The target is a Chlorobiaceae protein containing a calcium/calmodulin-dependent protein kinase II association domain.

Target sequence: MTHFKTAEEILFGWVTRVCSANPDEIAALYHENAVLIPTFSPHTVMGPVAIREYFAQLATREGMGVRLHSKALRKHILSDSISTISGIYSFEFEVDGVLLSFPSRFSFVVDITQPKPIIHHHSSQVPRNLS

Starting nanobody, numbered sequentially along its chain: EVQLVESGGRLVRTGGSLRLSCAASGRTFDDEYVGWFRQAPGKEREVVAAILWSINVTWHADFVKGRFTISRDNAKNTVYLQMNSLKPEDTAVYYCAASNGISSFKSIHYWGQGTQVTVSS

Backbone model:
Amino acid sequence: MTHFKTAEEILFGWVTRVCSANPDEIAALYHENAVLIPTFSPHTVMGPVAIREYFAQLATREGMGVRLHSKALRKHILSDSISTISGIYSFEFEVDGVLLSFPSRFSFVVDITQPKPIIHHHSSQVPRNLS
Amino acid sequence: EVQLVESGGRLVRTGGSLRLSCAASGRTFDDEYVGWFRQAPGKEREVVAAILWSINVTWHADFVKGRFTISRDNAKNTVYLQMNSLKPEDTAVYYCAASNGISSFKSIHYWGQGTQVTVSS
Repeated sequence: MTHFKTAEEILFGWVTRVCSANPDEIAALYHENAVLIPTFSPHTVMGPVAIREYFAQLATREGMGVRLHSKALRKHILSDSISTISGIYSFEFEVDGVLLSFPSRFSFVVDITQPKPIIHHHSSQVPRNLS
Repeated sequence: EVQLVESGGRLVRTGGSLRLSCAASGRTFDDEYVGWFRQAPGKEREVVAAILWSINVTWHADFVKGRFTISRDNAKNTVYLQMNSLKPEDTAVYYCAASNGISSFKSIHYWGQGTQVTVSS
């Protein structure tokens, strides 16, 4: 069982697991009742089977990973066990040998007392400029 | 550029302990993902533990949680892996790695040469 001490550990653990392309290990971070609103699907994803499947599809992209922009991190401590951590990361993968980057705004709600600490995860692409 | 040199791999018995070191030269770490990976014969390379240097946040794979601890010495530009309660399943070549940003294993910019850890039953 995984024991996390901080929201930052959970976030970095998530980043590392996405970069390892291991959908079982990624999904293991999500609480059984977690809500995922993911970057690359218009649908809210709930339940361990659906969450695992989303990350399995994500992992098929060549060179898939996440670059965390650590200076953009913001944390809000709600209680001794519950925090939010938000910021910007970029999903990256290769197309025809060229690394593409998809900056995304994210928020996690986490409970550090849970072995599967991610309660809520919202991730969306940074809006395009209108000008 | 960065050069990574691992040391400390050796033969130990089940239940034993070992500390691996990885010294970086060329420049200091700052906003890098630095980690320990391992590869057993016939298996894919897997991440064991990692640290995001700039904010000193660590992560450990579930299969080593409670037994292995990654740490850093910022002054020496060195990352460590303290390995306790070793099992035969931990037998592998252990690699230190660093990247200026992480997207996949293929995007890791700097790899050490590896150090062999062998755990006898």

All structures and binding outcomes described here are predicted from models of the complex, and none has been measured.

## Variant 1: L52S

The L52S variant's predicted affinity for the target appears lower than that of the starting design. The mutation trades a hydrophobic side chain in the binder's CDR2 loop for a small hydroxyl-bearing one. Lost nonpolar surface may be the cost, but neither design can be placed reliably on the target, so no contact can be blamed.

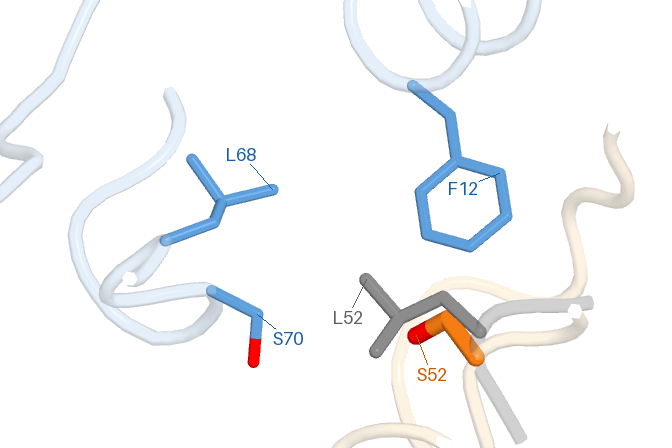
The L52S site with target Phe12, Leu68 and Ser70; close-ups show the old side chain in gray, the new one in orange and target residues in blue. Dashes in these pictures mark polar contacts in a single prediction; the description keeps to bonds found in a majority of the models.

## Variant 2: Y33F, L52F, I102V, S103G

If Y33F, L52F, I102V and S103G are applied together, binding is expected to go down. CDR1 loses a hydroxyl, CDR2 gains an aromatic ring, and two CDR3 residues shrink. With the binding geometry uncertain and the mutations combined, none can be judged individually.

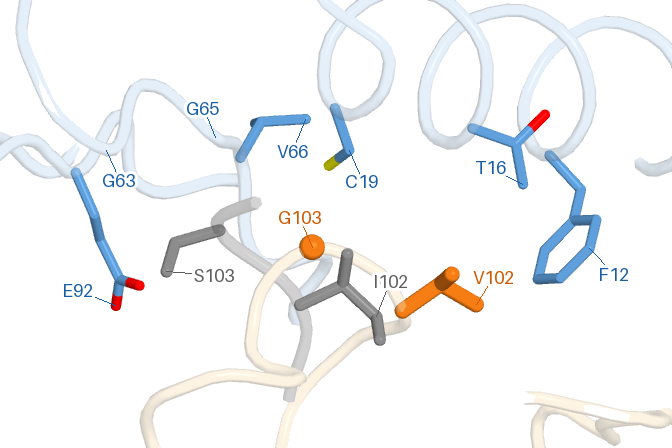
I102V and S103G, with target residues including Phe12, Thr16, Cys19 and Val66.

## Variant 3: I55F

The I55F mutation compromises predicted affinity. This CDR2 position stays hydrophobic, but a branched chain becomes a larger, flat ring. Shape or bulk may be the difficulty, although there is no dependable model of the contacts to confirm it.

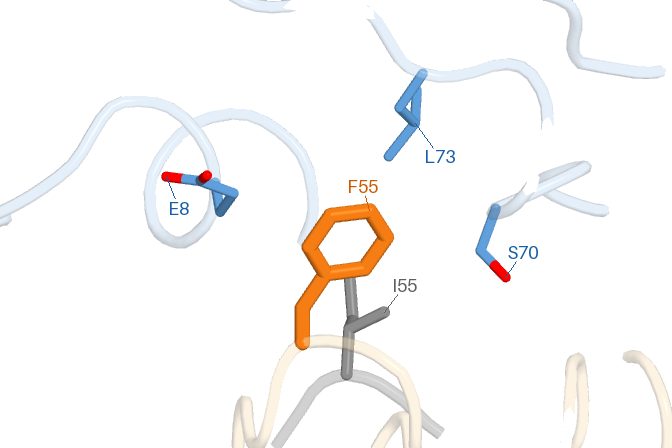
I55F, with target Glu8, Ser70 and Leu73.

## Variant 4: S54V

Variant S54V gives a predicted loss of affinity. Valine removes a CDR2 hydroxyl and adds a branch next to the backbone. The complex remains poorly defined, so a preference for a small polar residue here is only an inference.

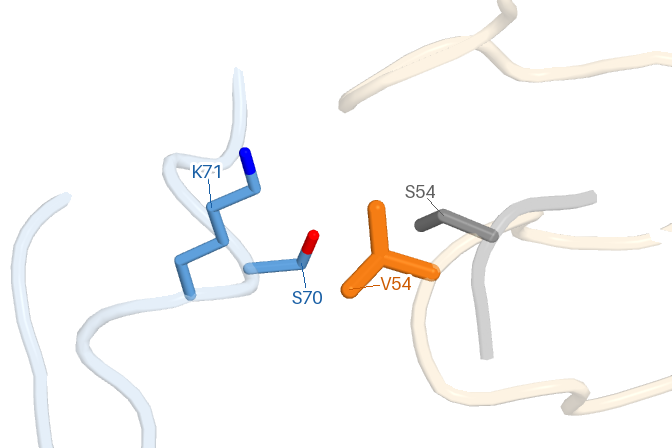
S54V, with target Ser70 and Lys71.

## Variant 5: L52Y

All told, the L52Y variant is predicted to bind more weakly than the starting design. A large aromatic residue thus joins the small serine as a poorer substitute for binder Leu52. Medium aliphatic bulk may suit the position, though its partners on the target are unresolved.

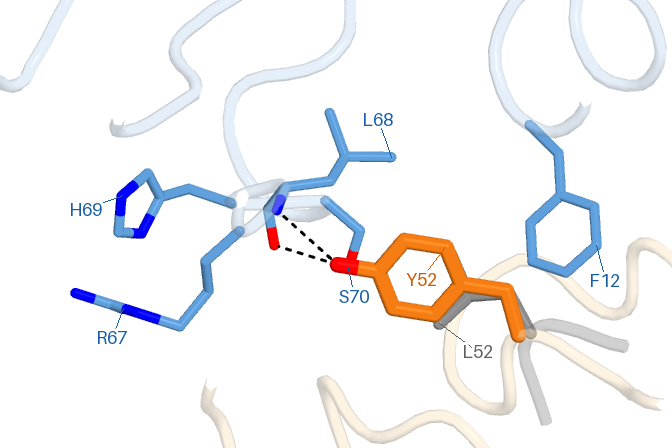
L52Y, with target Phe12 and Arg67 through Ser70.

## Variant 6: S54I

With S54I, binding drops in the model. Like valine, isoleucine is nonpolar and branched at its beta carbon. No trustworthy orientation emerges, but both results suggest that binder Ser54 is useful for its small size or its hydroxyl.

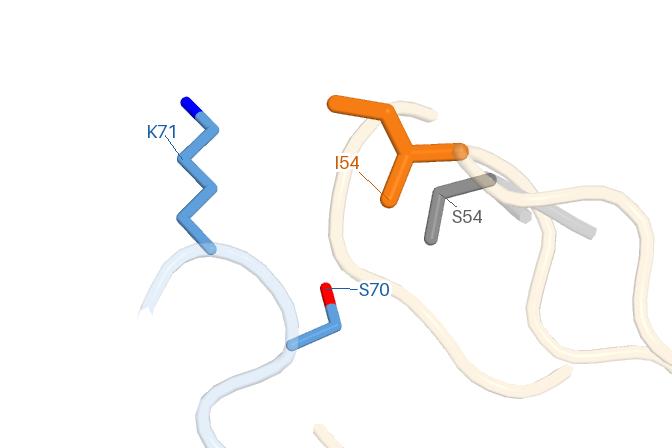
S54I, with target Ser70 and Lys71.

## Variant 7: V57T

Compared with the starting design, the V57T variant seems to have lower computed affinity. Threonine nearly preserves the shape of this CDR2 valine while exchanging a methyl for a hydroxyl. That points to polarity as the cost, although the contacts are too uncertain to show why.

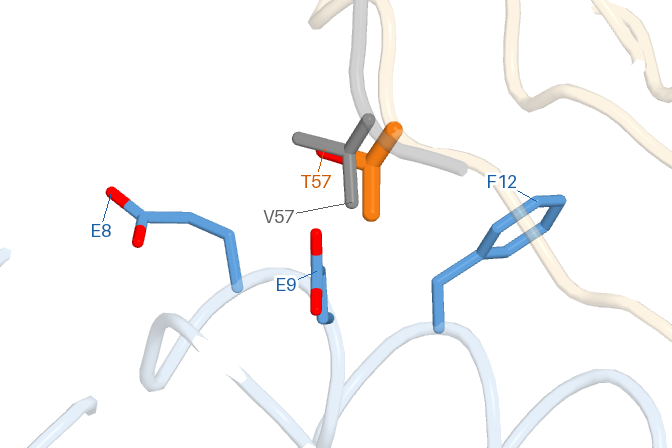
V57T, with target Glu8, Glu9 and Phe12.

## Variant 8: L52I

If L52I is introduced, predicted binding goes down. The two residues are isomers that differ in where they branch, so hydrophobicity and size alone appear insufficient at binder position 52. Leucine's particular shape may matter, but again there is no settled geometry to inspect.

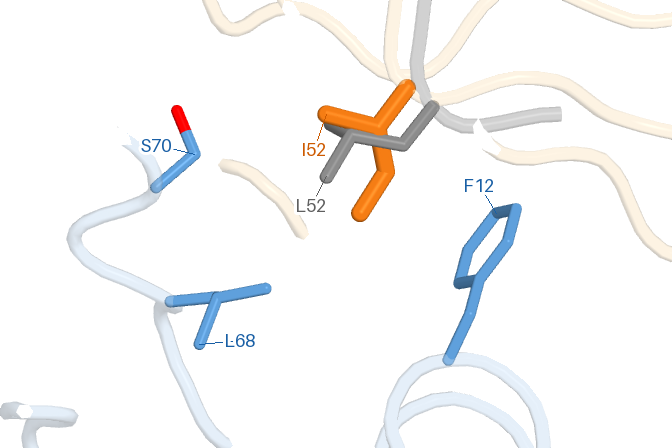
L52I, with target Phe12, Leu68 and Ser70.

## Variant 9: Y33R, A50L, S54M, G101A

Together, Y33R, A50L, S54M and G101A compromise modelled affinity. They put a positive charge in CDR1 and add nonpolar bulk to CDR2 and CDR3. Their effects cannot be separated or traced to reliable contacts, and the starting design remains the current lead.

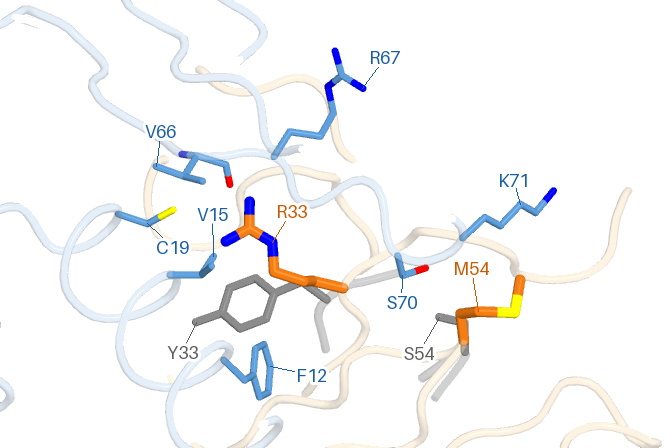
Y33R and S54M, with target residues including Phe12, Val15, Ser70 and Lys71.

## Variant 10: S107R

Variant S107R gives a predicted gain in affinity, and the binder now takes a well-defined position on the target. In CDR3, Arg107 forms salt bridges with target Glu92 and Glu94, hydrogen-bonds to the backbone of Gly63 and rests against Leu99.

Serine has neither the reach nor the charge for this arrangement. Arginine offers a positive tip to the paired carboxylates and an aliphatic stem suited to nonpolar surface, which plausibly anchors the loop. This variant becomes the current lead.

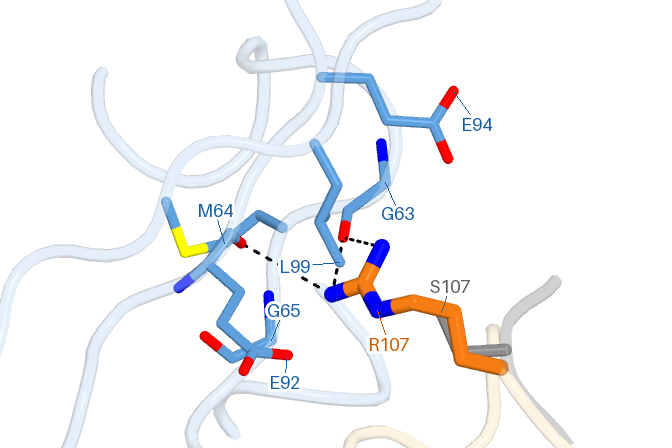
S107R, with target Gly63 through Gly65, Glu92, Glu94 and Leu99.

## Variant 11: I102T

Overall, the I102T variant is expected to bind more strongly than the current lead. In CDR3, Ile102 makes a backbone-to-backbone hydrogen bond with target Leu68, whereas the backbone of Thr102 bonds to target Arg67. Elsewhere, binder Trp59 gains a hydrogen bond to target Thr16, and binder Ser104 settles against target Val66 and Arg67.

The smaller, more polar side chain seems to let the binder seat itself differently. I102T is carried forward.

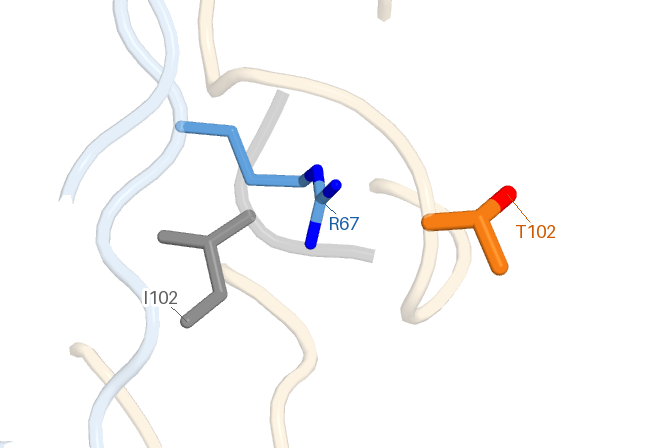
I102T, with target Arg67 and the old binder superimposed on the new pose.

## Variant 12: T102V

With T102V, modelled binding drops. The backbone hydrogen bond to target Arg67 survives, but binder Ser104 loses its packing against target Gly65, Val66 and Arg67. Threonine now outperforms both isoleucine and the similarly sized valine, suggesting that its hydroxyl helps set the conformation of the loop. The current lead keeps Thr102.

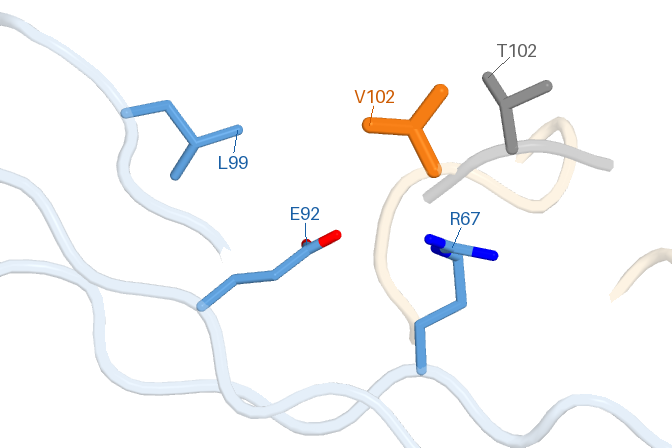
T102V, with target Arg67, Glu92 and Leu99.

## Variant 13: E32D, N56G, G101Q, S103G

The variant combining E32D, N56G, G101Q and S103G appears to have higher predicted affinity than the current lead. Binder positions 32 in CDR1 and 56 in CDR2 make no persistent target contact before or after. In CDR3, Gly101 only grazes target Arg67, whereas Gln101 hydrogen-bonds to it through the backbone, and Thr102 gives up its equivalent bond. Ser103 brushes target Arg67 and Glu92, and Gly103 only Arg67.

Binder Asp31, Ile55 and Phe105 gain packing against target Lys71, Glu8 and Phe12, respectively. Meanwhile, Trp59 loses its hydrogen bond to target Thr16, and Ser104 its contact with target Gly65. Relocating glycines changes where loops can bend, which may explain so broad a rearrangement. All four mutations are kept, though none can be credited alone.

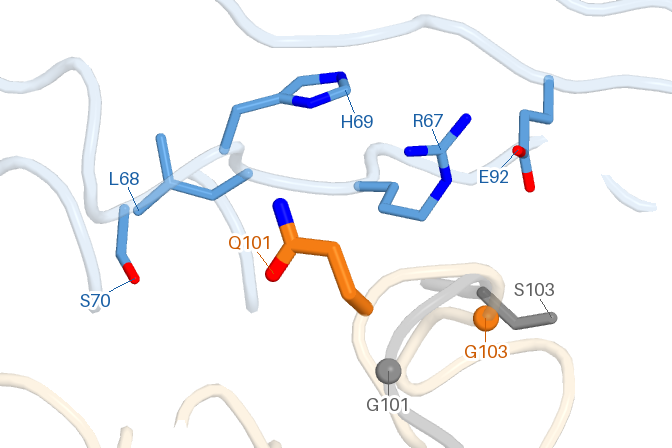
G101Q and S103G, with target Arg67 through Ser70 and Glu92.

## Variant 14: S99Q

The S99Q mutation boosts computed affinity. Neither residue at this CDR3 position holds a lasting contact with the target, so the effect is probably indirect, perhaps through loop shape. Binder Tyr33 gains a hydrogen bond to target Thr16, while Gln101 and Thr102 come to lie against target Arg67 and Val15, respectively.

In exchange, binder Asp30 loses a salt bridge to target Lys71, and Asp31 loses both its hydrogen bond to target Ser70 and its packing on Lys71. The closer CDR3 fit may outweigh these CDR1 losses. S99Q joins the current lead.

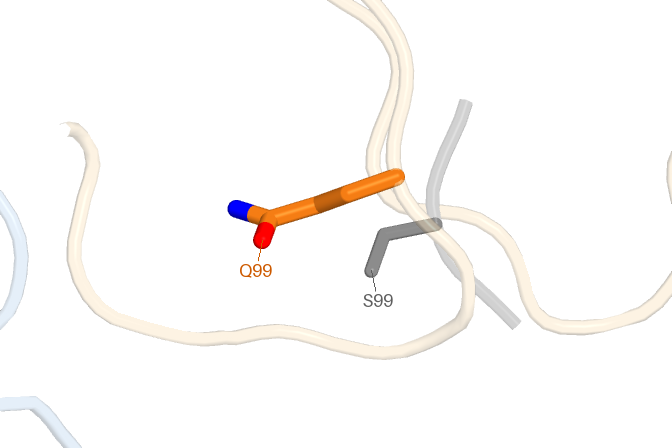
S99Q, with no target residue near enough to be drawn.

## Variant 15: V57L

Variant V57L gives a large predicted loss of affinity. Binder Val57 fits against target Glu8, Glu9 and Phe12 on a helix, and the longer leucine loses Glu9. The bond from binder Tyr33 to target Thr16 also disappears, as does the packing of Gln101 on target Arg67 and Thr102 on target Val15.

New hydrogen bonding from binder Asp31 to target Ser70 and packing of Tyr33 on target Val15 do not compensate. The extra length probably shifts the binder on the helix, and Val57 is retained.

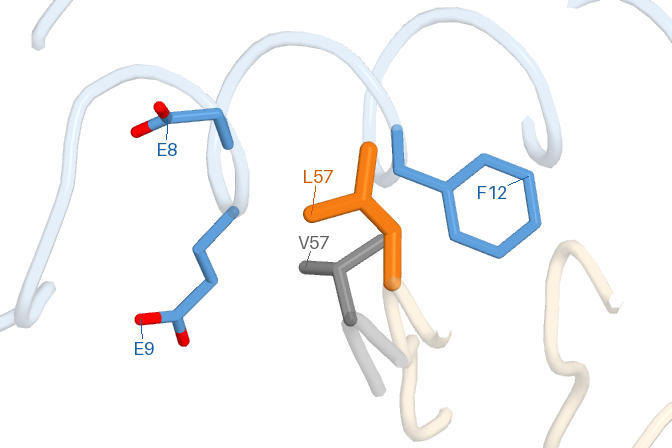
V57L, with target Glu8, Glu9 and Phe12.

## Variant 16: I51Y

All told, the I51Y variant is predicted to bind far more weakly. In CDR2, Ile51 makes only glancing contact with target Phe12, and Tyr51 has no consistent target partner. Binder Thr102 loses its packing on target Val15 and its hydrogen bond to the Val66 backbone, and Tyr33 loses its bond to target Thr16.

Binder Ile55 does pick up target Glu8 and Leu73, and Lys106 bonds to the backbone of target Cys19. Such scattered changes suggest that the bulky ring disturbs the nanobody's own packing and displaces its loops. The mutation is not kept.

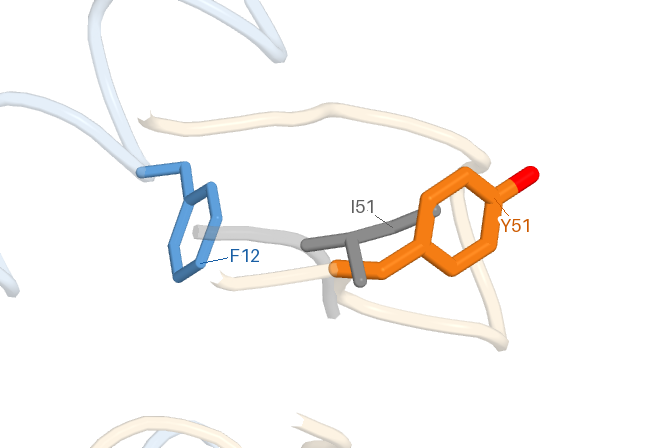
I51Y, with target Phe12.

## Variant 17: V57F

With V57F, binding drops sharply in the model. The ring keeps contact with target Glu8 and Phe12 and reaches Leu73, but loses Glu9. Binder Tyr33 trades its bond to target Thr16 for packing on Cys19, and binder Asp31 gains hydrogen bonding to target Ser70. Binder Thr102 leaves target Val15, and a salt bridge between binder Asp62 and target Arg17 breaks.

Taken with the threonine and leucine results, this suggests that position 57 needs a side chain that is both compact and nonpolar. The current lead is unchanged.

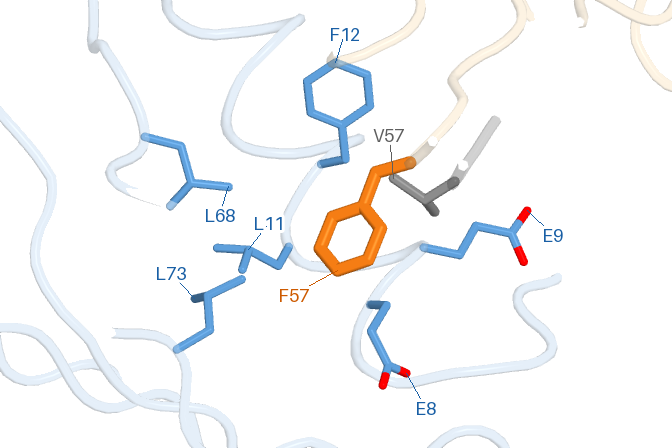
V57F, with target residues including Glu8, Glu9, Phe12 and Leu73.

## Variant 18: Y33F

The Y33F variant's predicted affinity appears higher than that of the current lead. Removing the hydroxyl from this CDR1 residue ends its hydrogen bond to target Thr16, but the ring stays against target Phe12. Binder Asp30 recovers its salt bridge with target Lys71, and binder Ile55 gains packing on target Glu8.

An interfacial hydroxyl must shed water to form its bond, and this one may not repay the cost. Y33F is kept. Its earlier appearance in a losing combination, on a different background, shows how little a group result says about one member.

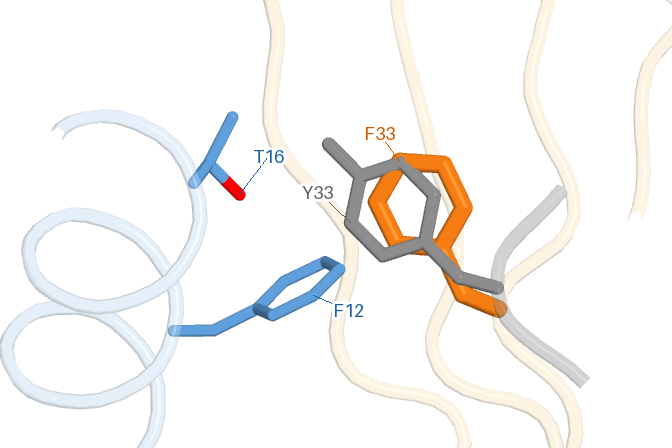
Y33F, with target Phe12 and Thr16.

## The resulting design

Variant 18 is the best design overall, with far stronger predicted binding than the start and a confidently modelled interface. It carries E32D, Y33F, N56G, S99Q, G101Q, I102T, S103G and S107R.

Final sequence: EVQLVESGGRLVRTGGSLRLSCAASGRTFDDDFVGWFRQAPGKEREVVAAILWSIGVTWHADFVKGRFTISRDNAKNTVYLQMNSLKPEDTAVYYCAAQNQTGSFKRIHYWGQGTQVTVSS

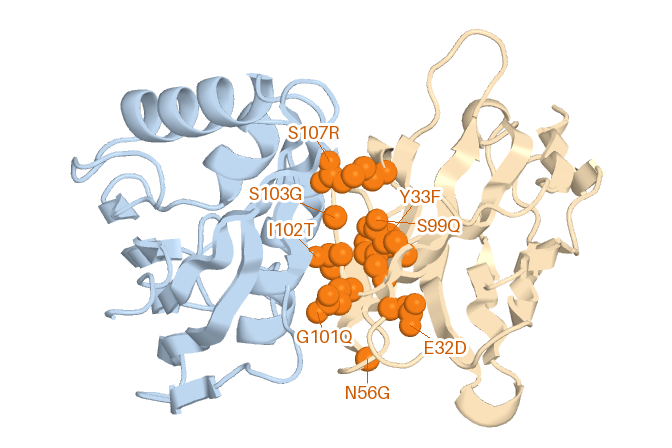
The whole final complex, with the target in pale blue, the binder in pale orange and side chains that differ from the start as orange spheres.

The predictions favor a closely fitted nonpolar surface against the target's helical face. Binder Phe33, Ala50, Leu52, Val57 and Trp59 gather around target Phe12, while Ile55 meets target Glu8 and Phe105 covers target Thr16, Cys19 and Ser20. Among the residues compared, phenylalanine is preferred at 33, leucine at 52 and valine at 57.

Around this patch, they favor matched polar groups. Binder Arg107 pairs with target Glu92 and Glu94, Thr102 bonds to the backbone of target Val66 and Leu68, and Gln101 engages target Arg67. Binder Ser54 bonds to target Ser70, and Asp30 pairs with target Lys71. Ile51 and Gln99 appear to support the interface indirectly.

The predictions argue against extra bulk at binder positions 51 and 57 above all. They also disfavor a hydroxyl at 57, phenylalanine at 55, and branched nonpolar replacements for the hydroxyl-bearing residues at 54 and 102.